# Swapping residues in a nanobody against acylphosphatase

The target was an acylphosphatase from Bacteroidota, a small enzyme that hydrolyzes acyl phosphates, and the binder was a 113-residue nanobody.

Target sequence: MQKGLSARISGKVQGVWFRGSTQLKARELGVTGWVKNEPDESVRLQAFGEENALERLLSWCHSGPKHARVEKVDHSYIPHEIHQDFIIVRDL

Starting nanobody: QVQLQESGGGLVQAGGSLRLSCAASGNTSSIFYLGWYRQAPGKEREFVAAINLEGDTDYADSVKGRFTISRDNAKNTVYLQMNSLKPEDTAVYYCASNDRKYWGQGTQVTVSS

The predicted pose of the binder on its target:
Amino acid sequence: MQKGLSARISGKVQGVWFRGSTQLKARELGVTGWVKNEPDESVRLQAFGEENALERLLSWCHSGPKHARVEKVDHSYIPHEIHQDFIIVRDL
Amino acid sequence: QVQLQESGGGLVQAGGSLRLSCAASGNTSSIFYLGWYRQAPGKEREFVAAINLEGDTDYADSVKGRFTISRDNAKNTVYLQMNSLKPEDTAVYYCASNDRKYWGQGTQVTVSS
């Protein structure tokens, strides 16, 4: 079942390769979408793919990469969208 | 305190190559990754490439296949090999750490046609 996942990850999650690690994990799971840093120091993502893959990605977000300290993961499920890859959104 | 020092900028003909270096010093144990950003006159600063302690890399689409980032862990130094340079690559190139927490002074790269 193809679905979408919207999540916002809070804690010590910027400056620790969170976005790059999320991209790697999403590609391993066959999940498309995007991840970005937010001005409030959180990380936000939208992910699209098979429901079981999205659940694995969400579970991973509670831990994150080695140097992260995840304090909270807020999420909701959203309708599926077609994306070609999982990308990092950069706001300069 | 972390200091980042760029080097290797200069003037080069289109189609040519340059190699930039960024040496990190000070309290480098707090650095989890290093990267390059660039800013052309009248434009916003943009991401170019980054590499983490494990050697994973990330590149902007505009430089993929032409630029290669690498690191020498023994020297706390990262390199940006820039091949097939174009006039639109002309910019000041900045080394940055940990999602832009620390910055170098920048090094000018000018690509003439």
């Amino acid at each position: 079942m193809q679905k979408g996942l919207s999540a916002r990850i809070s804690g010590k999650v910027q400056g620790v390769w969170f976005r790059g690690s999320t991209q790697l994990k999403a590609r391993e799971l066959g999940v498309t979408g995007w991840v970005k840093n937010e001005p409030d120091e959180s990380v936000r993502l939208q992910a699209f793919g098979e429901e079981n893959a999205l659940e694995r990605l969400l579970s991973w977000c509670h831990s994150g990469p080695k140097h992260a300290r995840v304090e909270k993961v807020d999420h909701s499920y959203i309708p599926h969208e077609i994306h070609q890859d999982f990308i990092i959104v950069r706001d300069l | 305190q972390v200091q980042l020092q760029e080097s290797g900028g200069g003037l080069v003909q289109a189609g040519g190559s340059l190699r930039l270096s960024c040496a990190a010093s000070g309290n480098t144990s707090s650095i989890f990754y290093l990267g390059w950003y660039r800013q052309a006159p009248g434009k916003e600063r943009e991401f170019v490439a980054a590499i983490n302690l494990e050697g994973d890399t990330d590149y902007a689409d505009s430089v993929k296949g032409r630029f290669t980032i690498s690191r020498d862990n023994a020297k706390n130094t990262v390199y940006l090999q820039m091949n097939s340079l174009k006039p639109e690559d002309t910019a000041v190139y900045y080394c940055a750490s940990n999602d832009r927490k620390y910055w170098g002074q920048g090094t000018q790269v000018t690509v003439s046609s």

The site on the target included a loop from Q14 to W17, a helical stretch from R19 to R27, strand residue N37, the loop residues K66 and H67, and the tail from D85 to L92. Numbering runs sequentially along each chain and follows no antibody scheme.

All structures and binding effects here were computed, and none was measured in a laboratory. Each candidate carried one or more nanobody swaps and was compared with the working design, the best so far, which it replaced only if it did better.

## L53->S

L53 sat in CDR2. The starting nanobody had no reliable pose, so the leucine's contacts were unknown.

With L53->S, predicted binding rose, and this became the working design. S53 made no consistent contact with the target, so the contacts did not explain the gain.

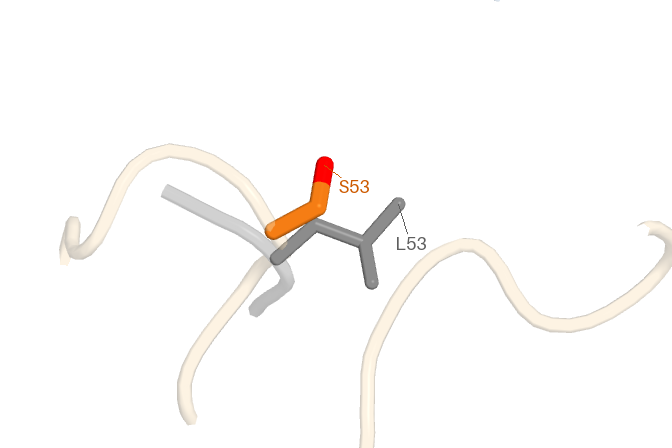
L53->S, with the old side chain gray and the new one orange; target residues, blue in these close-ups, are too distant to appear here. In every panel, a dashed line is a polar contact in that particular model; the text counts only contacts that most of the models share.

## D58->E

D58, in CDR2, rested against target W17 and formed a salt bridge with target R90.

For this candidate, predicted affinity fell, and the swap was set aside. The model no longer placed the nanobody with confidence. Glutamate kept the charge, so its extra length may have fitted poorly in this background.

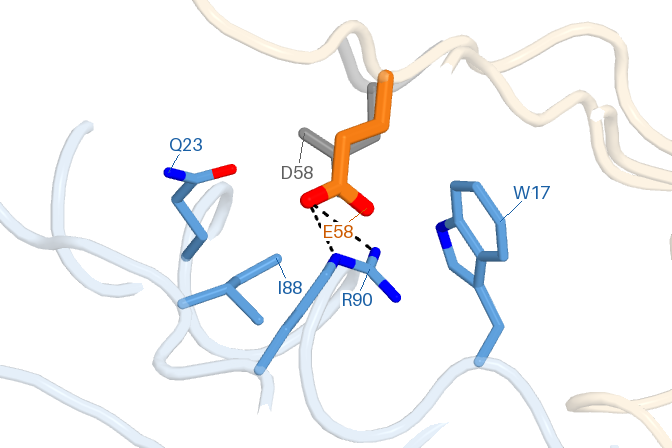
D58->E beside target W17, Q23, I88 and R90.

## D58->E/Y59->F/R100->E

D58 again started against target W17 and R90, while its neighbor Y59 had no lasting contact. R100, in CDR3, lay against target L92 and hydrogen-bonded to its backbone.

Predicted binding was much stronger, and all three swaps were kept. E58 retained the aspartate's contacts, and F59 stayed off the target. E100 still touched L92 and formed salt bridges with target R19 and R90. Nanobody N98 gained contacts with target W17 and R19, while D56 lost target W17 and D99 lost target R19 and N37.

Replacing a positive charge with a negative one beside two arginines plausibly helped, particularly as D58->E alone had done worse. Still, no swap was isolated as the cause.

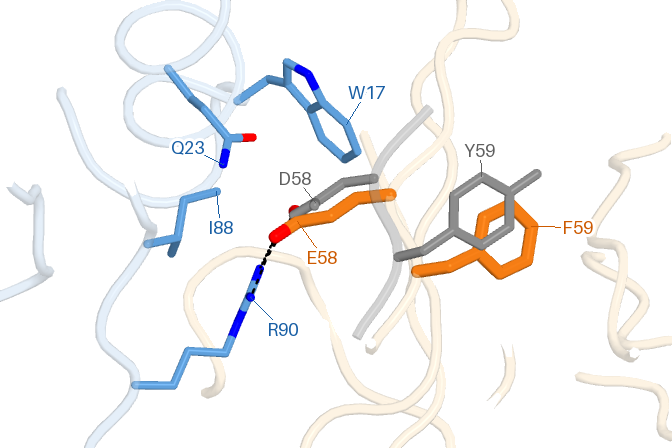
D58->E and Y59->F near target W17, Q23, I88 and R90.

## T57->K/E58->I

In CDR2, T57 only grazed target W17, while E58 lay against it and paired with target R90.

The predicted verdict was an improved binder, and both swaps entered the working design. K57 brushed target L24, and I58 packed against both W17 and L24, suggesting that nonpolar contact was worth more here than the salt bridge.

Nanobody D99 gained a hydrogen bond to the backbone of target G15, while Y33 lost target V16 and N98 lost target W17. Like charges also drew close: nanobody D61 near target D85, and nanobody K64 near target R27.

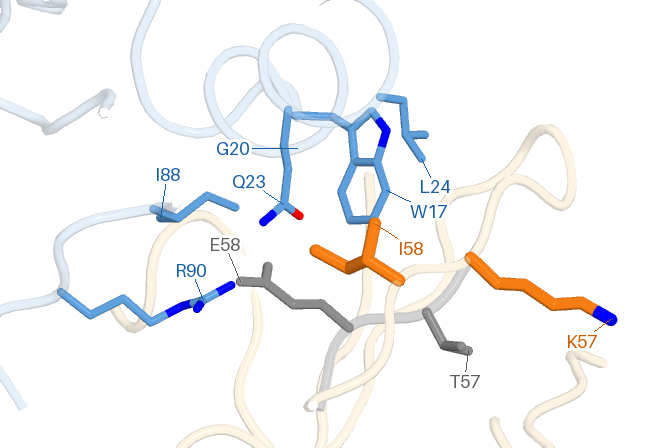
T57->K and E58->I near target W17, L24 and R90.

## F32->M/E54->D

F32, in CDR1, packed against target V16 and H67. E54, in CDR2, formed a salt bridge with target K66.

The pair brought a large predicted loss of affinity and was discarded. No dependable pose remained. Methionine lacks the flat ring and aspartate has less reach, so either could have been responsible.

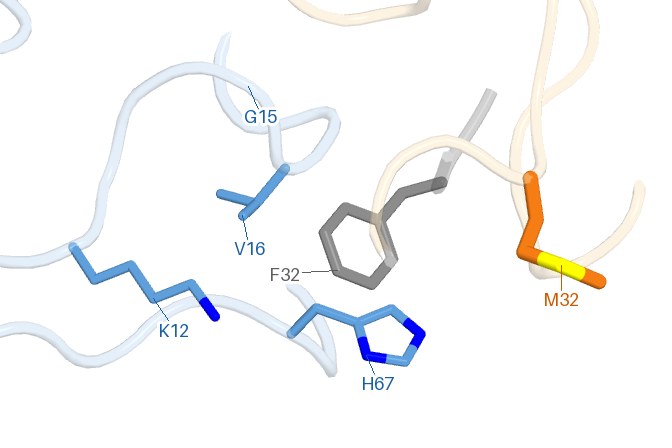
F32->M, overlaid on the working design's pose, near target V16 and H67.

## F32->H/Y33->I

F32 contacted target V16 and H67, and its CDR1 neighbor Y33 leaned on target W17.

Given these swaps, predicted binding dropped sharply, and neither was kept. The pose became uncertain. A more polar ring at 32 or the missing ring at 33 may have weakened packing on the target.

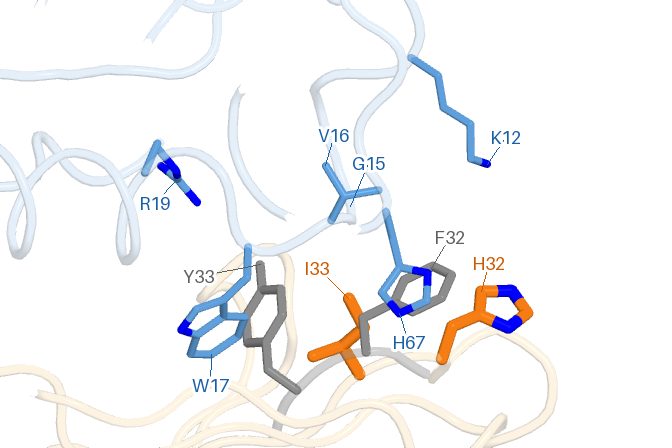
F32->H and Y33->I near target V16, W17 and H67.

## I51->V/N52->D/D99->E

In CDR2, I51 skimmed target W17 and N52 packed against it. D99, in CDR3, lay against target G15, hydrogen-bonded to its backbone and to target N37, and formed a salt bridge with target R19.

Predicted affinity fell far below that of the working design, which stayed. No pose could be trusted. Lengthening D99 may have upset its closely spaced bonds, though the other swaps could also have contributed.

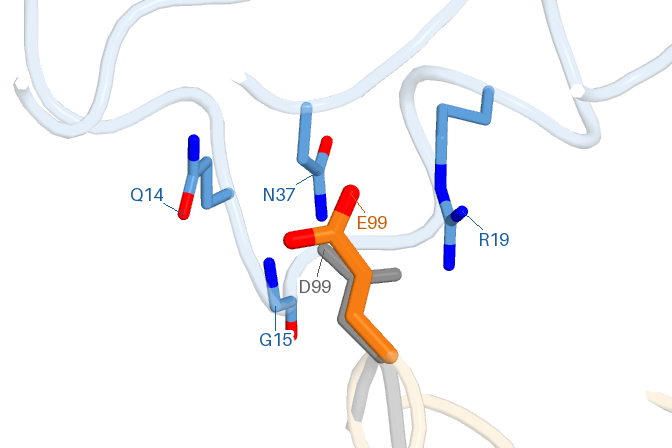
D99->E, overlaid on the working design's pose, near target G15, R19 and N37.

## I58->E

I58 packed against target W17 and L24. This swap restored glutamate while leaving nanobody K57 in place.

Binding was predicted to be much weaker, so isoleucine stayed. E58 regained the salt bridge with target R90, and both like-charge pairs disappeared, but its packing on W17 and L24 was gone. This single swap supported the inference that hydrophobic contact at 58 outweighed those electrostatic benefits.

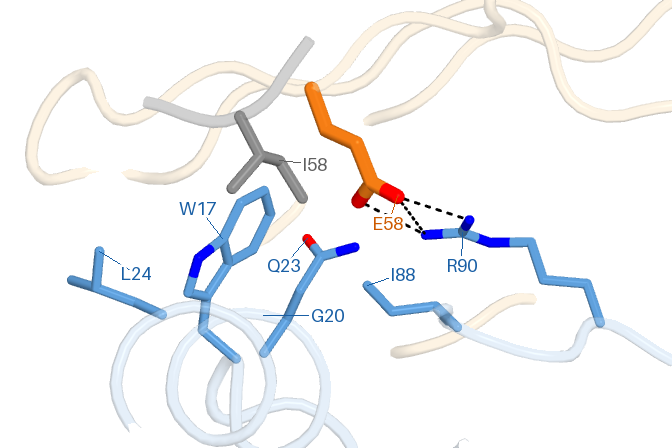
I58->E near target W17, L24 and R90.

## Y33->R/A50->V

Y33 in CDR1 and A50 in CDR2 both pressed against target W17.

The predicted verdict was a badly impaired binder, and the candidate was dropped. It had no settled pose. Arginine may have been repelled by nearby target R19, or valine may have crowded the tryptophan.

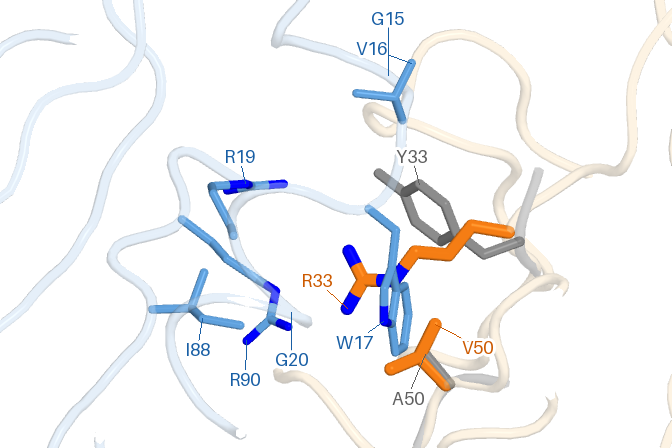
Y33->R and A50->V, overlaid on the working design's pose, near target W17 and R19.

## E100->Y

E100 bridged target R19 and R90 and touched target L92.

The swap gave a large predicted loss, with no reliable pose, and was rejected. Tyrosine is bulkier and cannot form salt bridges, which suggested that a carboxylate suited these two arginines.

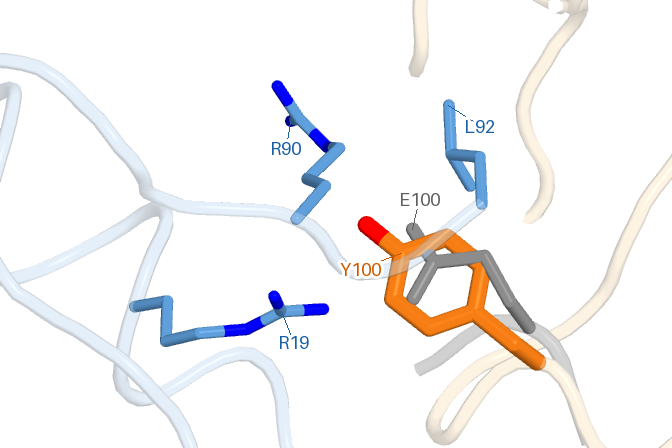
E100->Y, overlaid on the working design's pose, near target R19, R90 and L92.

## E54->S

E54 formed the salt bridge with target K66.

With serine there, predicted binding dropped steeply, and glutamate stayed. The nanobody's placement became unclear. Serine is polar but short and neutral, so it probably could not hold the lysine.

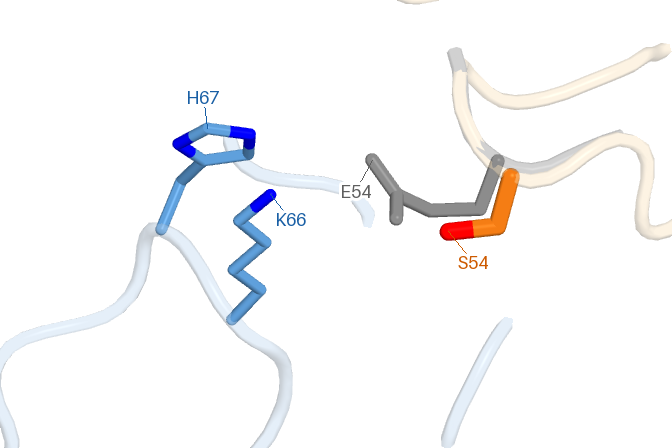
E54->S, overlaid on the working design's pose, near target K66 and H67.

## D99->L

D99 tied together target G15, R19 and N37.

For this candidate, predicted affinity fell greatly, and the swap was discarded. No convincing pose emerged. Leucine branches much as aspartate does but offers neither charge nor side-chain hydrogen bonds, so this polar spot probably lost a needed partner.

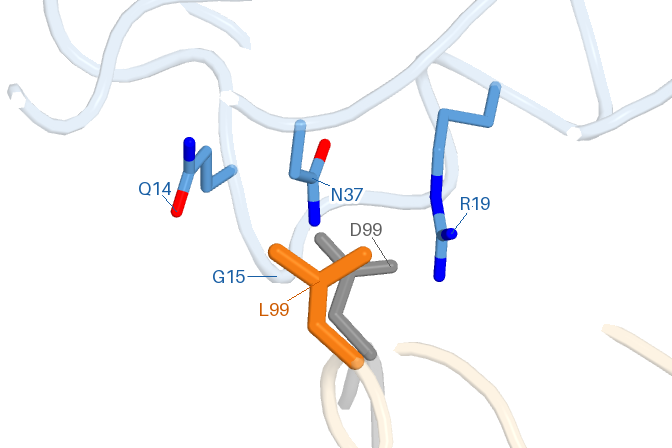
D99->L, overlaid on the working design's pose, near target G15, R19 and N37.

## L34->M/F59->Y/D99->P

L34 in CDR1 and F59 in CDR2 had no regular target contacts, whereas D99 engaged target G15, R19 and N37.

Predicted binding was far weaker, and the working design stood. The pose was unresolved. Proline removes the carboxylate and constrains the backbone, making it the likeliest cause, though it was not tested alone.

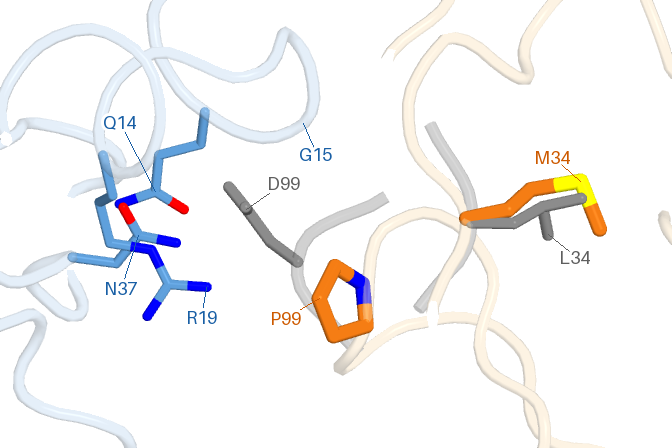
L34->M and D99->P, overlaid on the working design's pose, with target G15, R19 and N37.

## E54->L

E54 paired with the positive charge of target K66.

The predicted verdict was a severely impaired binder, which was not kept. It lacked a trustworthy pose. Since both small, polar serine and larger, nonpolar leucine fared poorly, the missing charge was the simplest explanation.

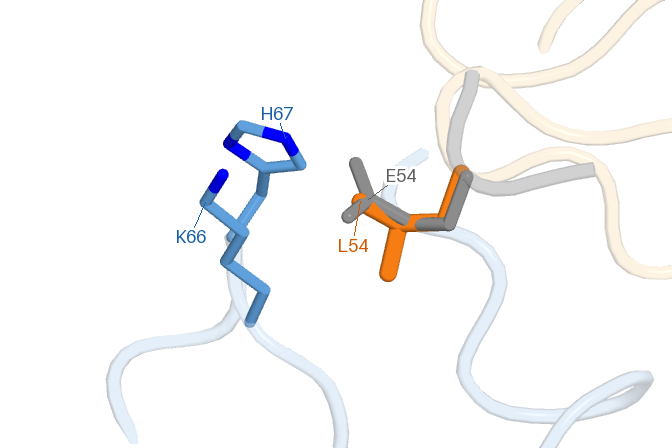
E54->L, overlaid on the working design's pose, near target K66 and H67.

## F32->T/A50->W/E100->Y

F32 touched target V16 and H67, A50 touched target W17, and E100 contacted target R19, R90 and L92.

A large loss of affinity was predicted, with no firm pose, and the swaps were set aside. E100->Y had been very costly alone, so little could be learned about shrinking 32 or enlarging 50.

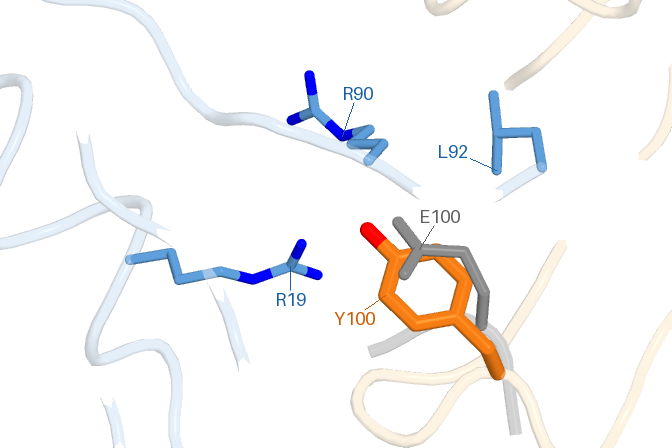
E100->Y, overlaid on the working design's pose, beside target R19, R90 and L92.

## F32->L/Y33->T/I51->L

F32 lay against target V16 and H67, Y33 lay against target W17, and I51 just reached that tryptophan.

Predicted binding dropped heavily, and none of the swaps was retained. The pose was again in doubt. Removing both CDR1 rings probably cost packing surface, although the effect of I51->L could not be separated.

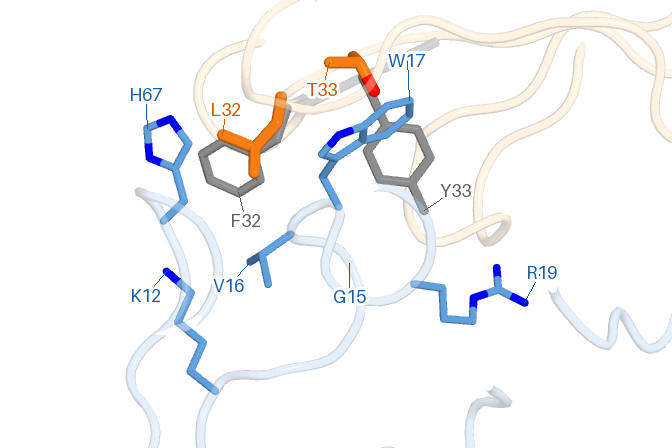
F32->L and Y33->T, overlaid on the working design's pose, near target V16, W17 and H67.

## N52->M/D99->E

N52 rested on target W17, and D99 bonded to target G15, R19 and N37.

Predicted affinity fell a long way, leaving the working design unchanged. No pose was secure. Both candidates with D99->E did poorly, hinting that length mattered as well as charge, but both also altered N52.

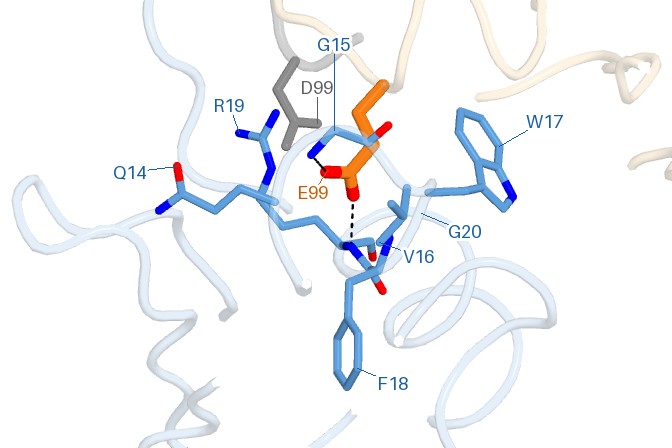
D99->E near target Q14, G15, W17 and R19.

## F32->L/S53->T/I58->R

F32 packed against target V16 and H67, and I58 against target W17 and L24. In this working design, S53 lightly touched target H67.

Binding was predicted to be much weaker, and the candidate was rejected. It could not be placed reliably. Arginine at 58 may have suited the hydrophobic patch poorly, as glutamate apparently had, but the other swaps clouded that reading.

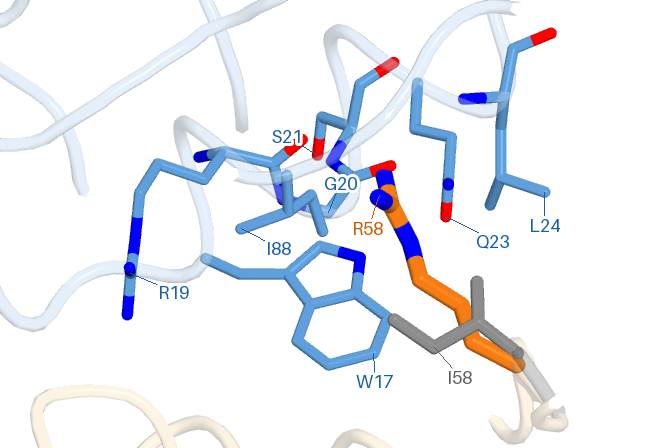
I58->R, overlaid on the working design's pose, near target W17, R19 and L24.

## F32->Y/D99->P/E100->G

F32 contacted target V16 and H67. D99 and E100 together held target G15, R19, N37, R90 and L92.

The prediction was a large loss of affinity, with no credible pose, and the swaps were discarded. Losing both CDR3 carboxylates was a plausible cause, which left the effect of tyrosine at 32 unknown.

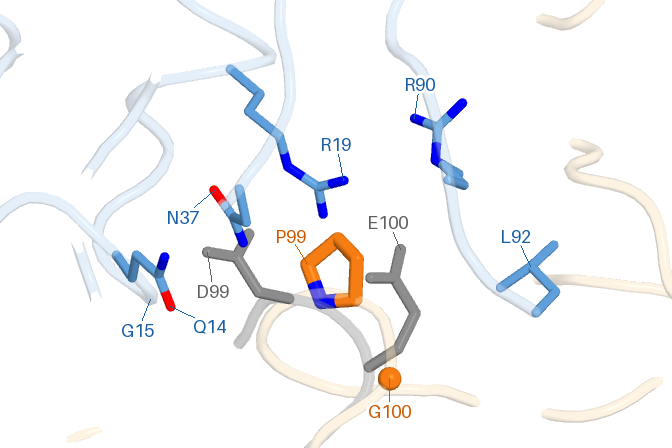
D99->P and E100->G, overlaid on the working design's pose, near target R19, N37 and R90.

## The final design

The best design overall came from the T57->K/E58->I candidate. Relative to the start it carried L53->S/T57->K/D58->I/Y59->F/R100->E, and it had a confidently modelled interface and far better predicted binding.

Final nanobody: QVQLQESGGGLVQAGGSLRLSCAASGNTSSIFYLGWYRQAPGKEREFVAAINSEGDKIFADSVKGRFTISRDNAKNTVYLQMNSLKPEDTAVYYCASNDEKYWGQGTQVTVSS

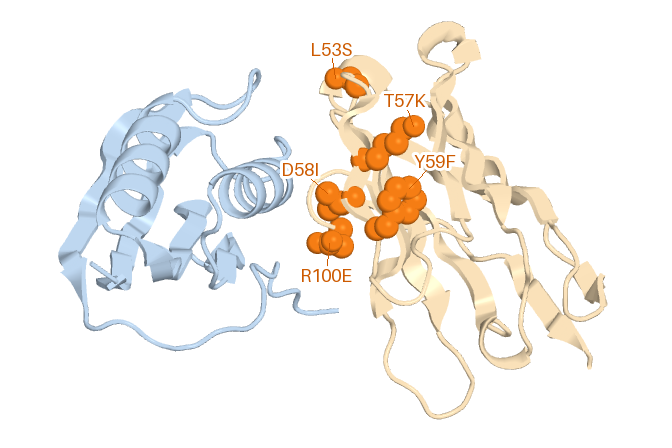
The whole final complex, with the target pale blue, the nanobody pale orange and the side chains that differ from the start as orange spheres.

## What this target wants from a binder

The predictions favored acidic side chains at three nanobody positions: E54 facing target K66, D99 facing target G15, R19 and N37, and E100 facing target R19 and R90. Every neutral replacement tried alone at these positions was very costly.

They also favored close packing around target W17, supplied by nanobody Y33, A50, N52 and I58. The clearest case was 58, where hydrophobic isoleucine also reached target L24 and outperformed glutamate. Nanobody F32 covered target V16 and H67, and N98 touched target G15. In the framework, Y37 and W103 packed against target L92, and F47 against target R90.

On these predictions, a designer should avoid neutralizing the three acids or putting a charge at 58. Replacing the rings at 32 and 33, enlarging A50 or shifting an acid's length also looked risky, though those changes came only in combinations. The like-charge pairs at nanobody D61 and K64 were tolerated, and swaps there remained untested.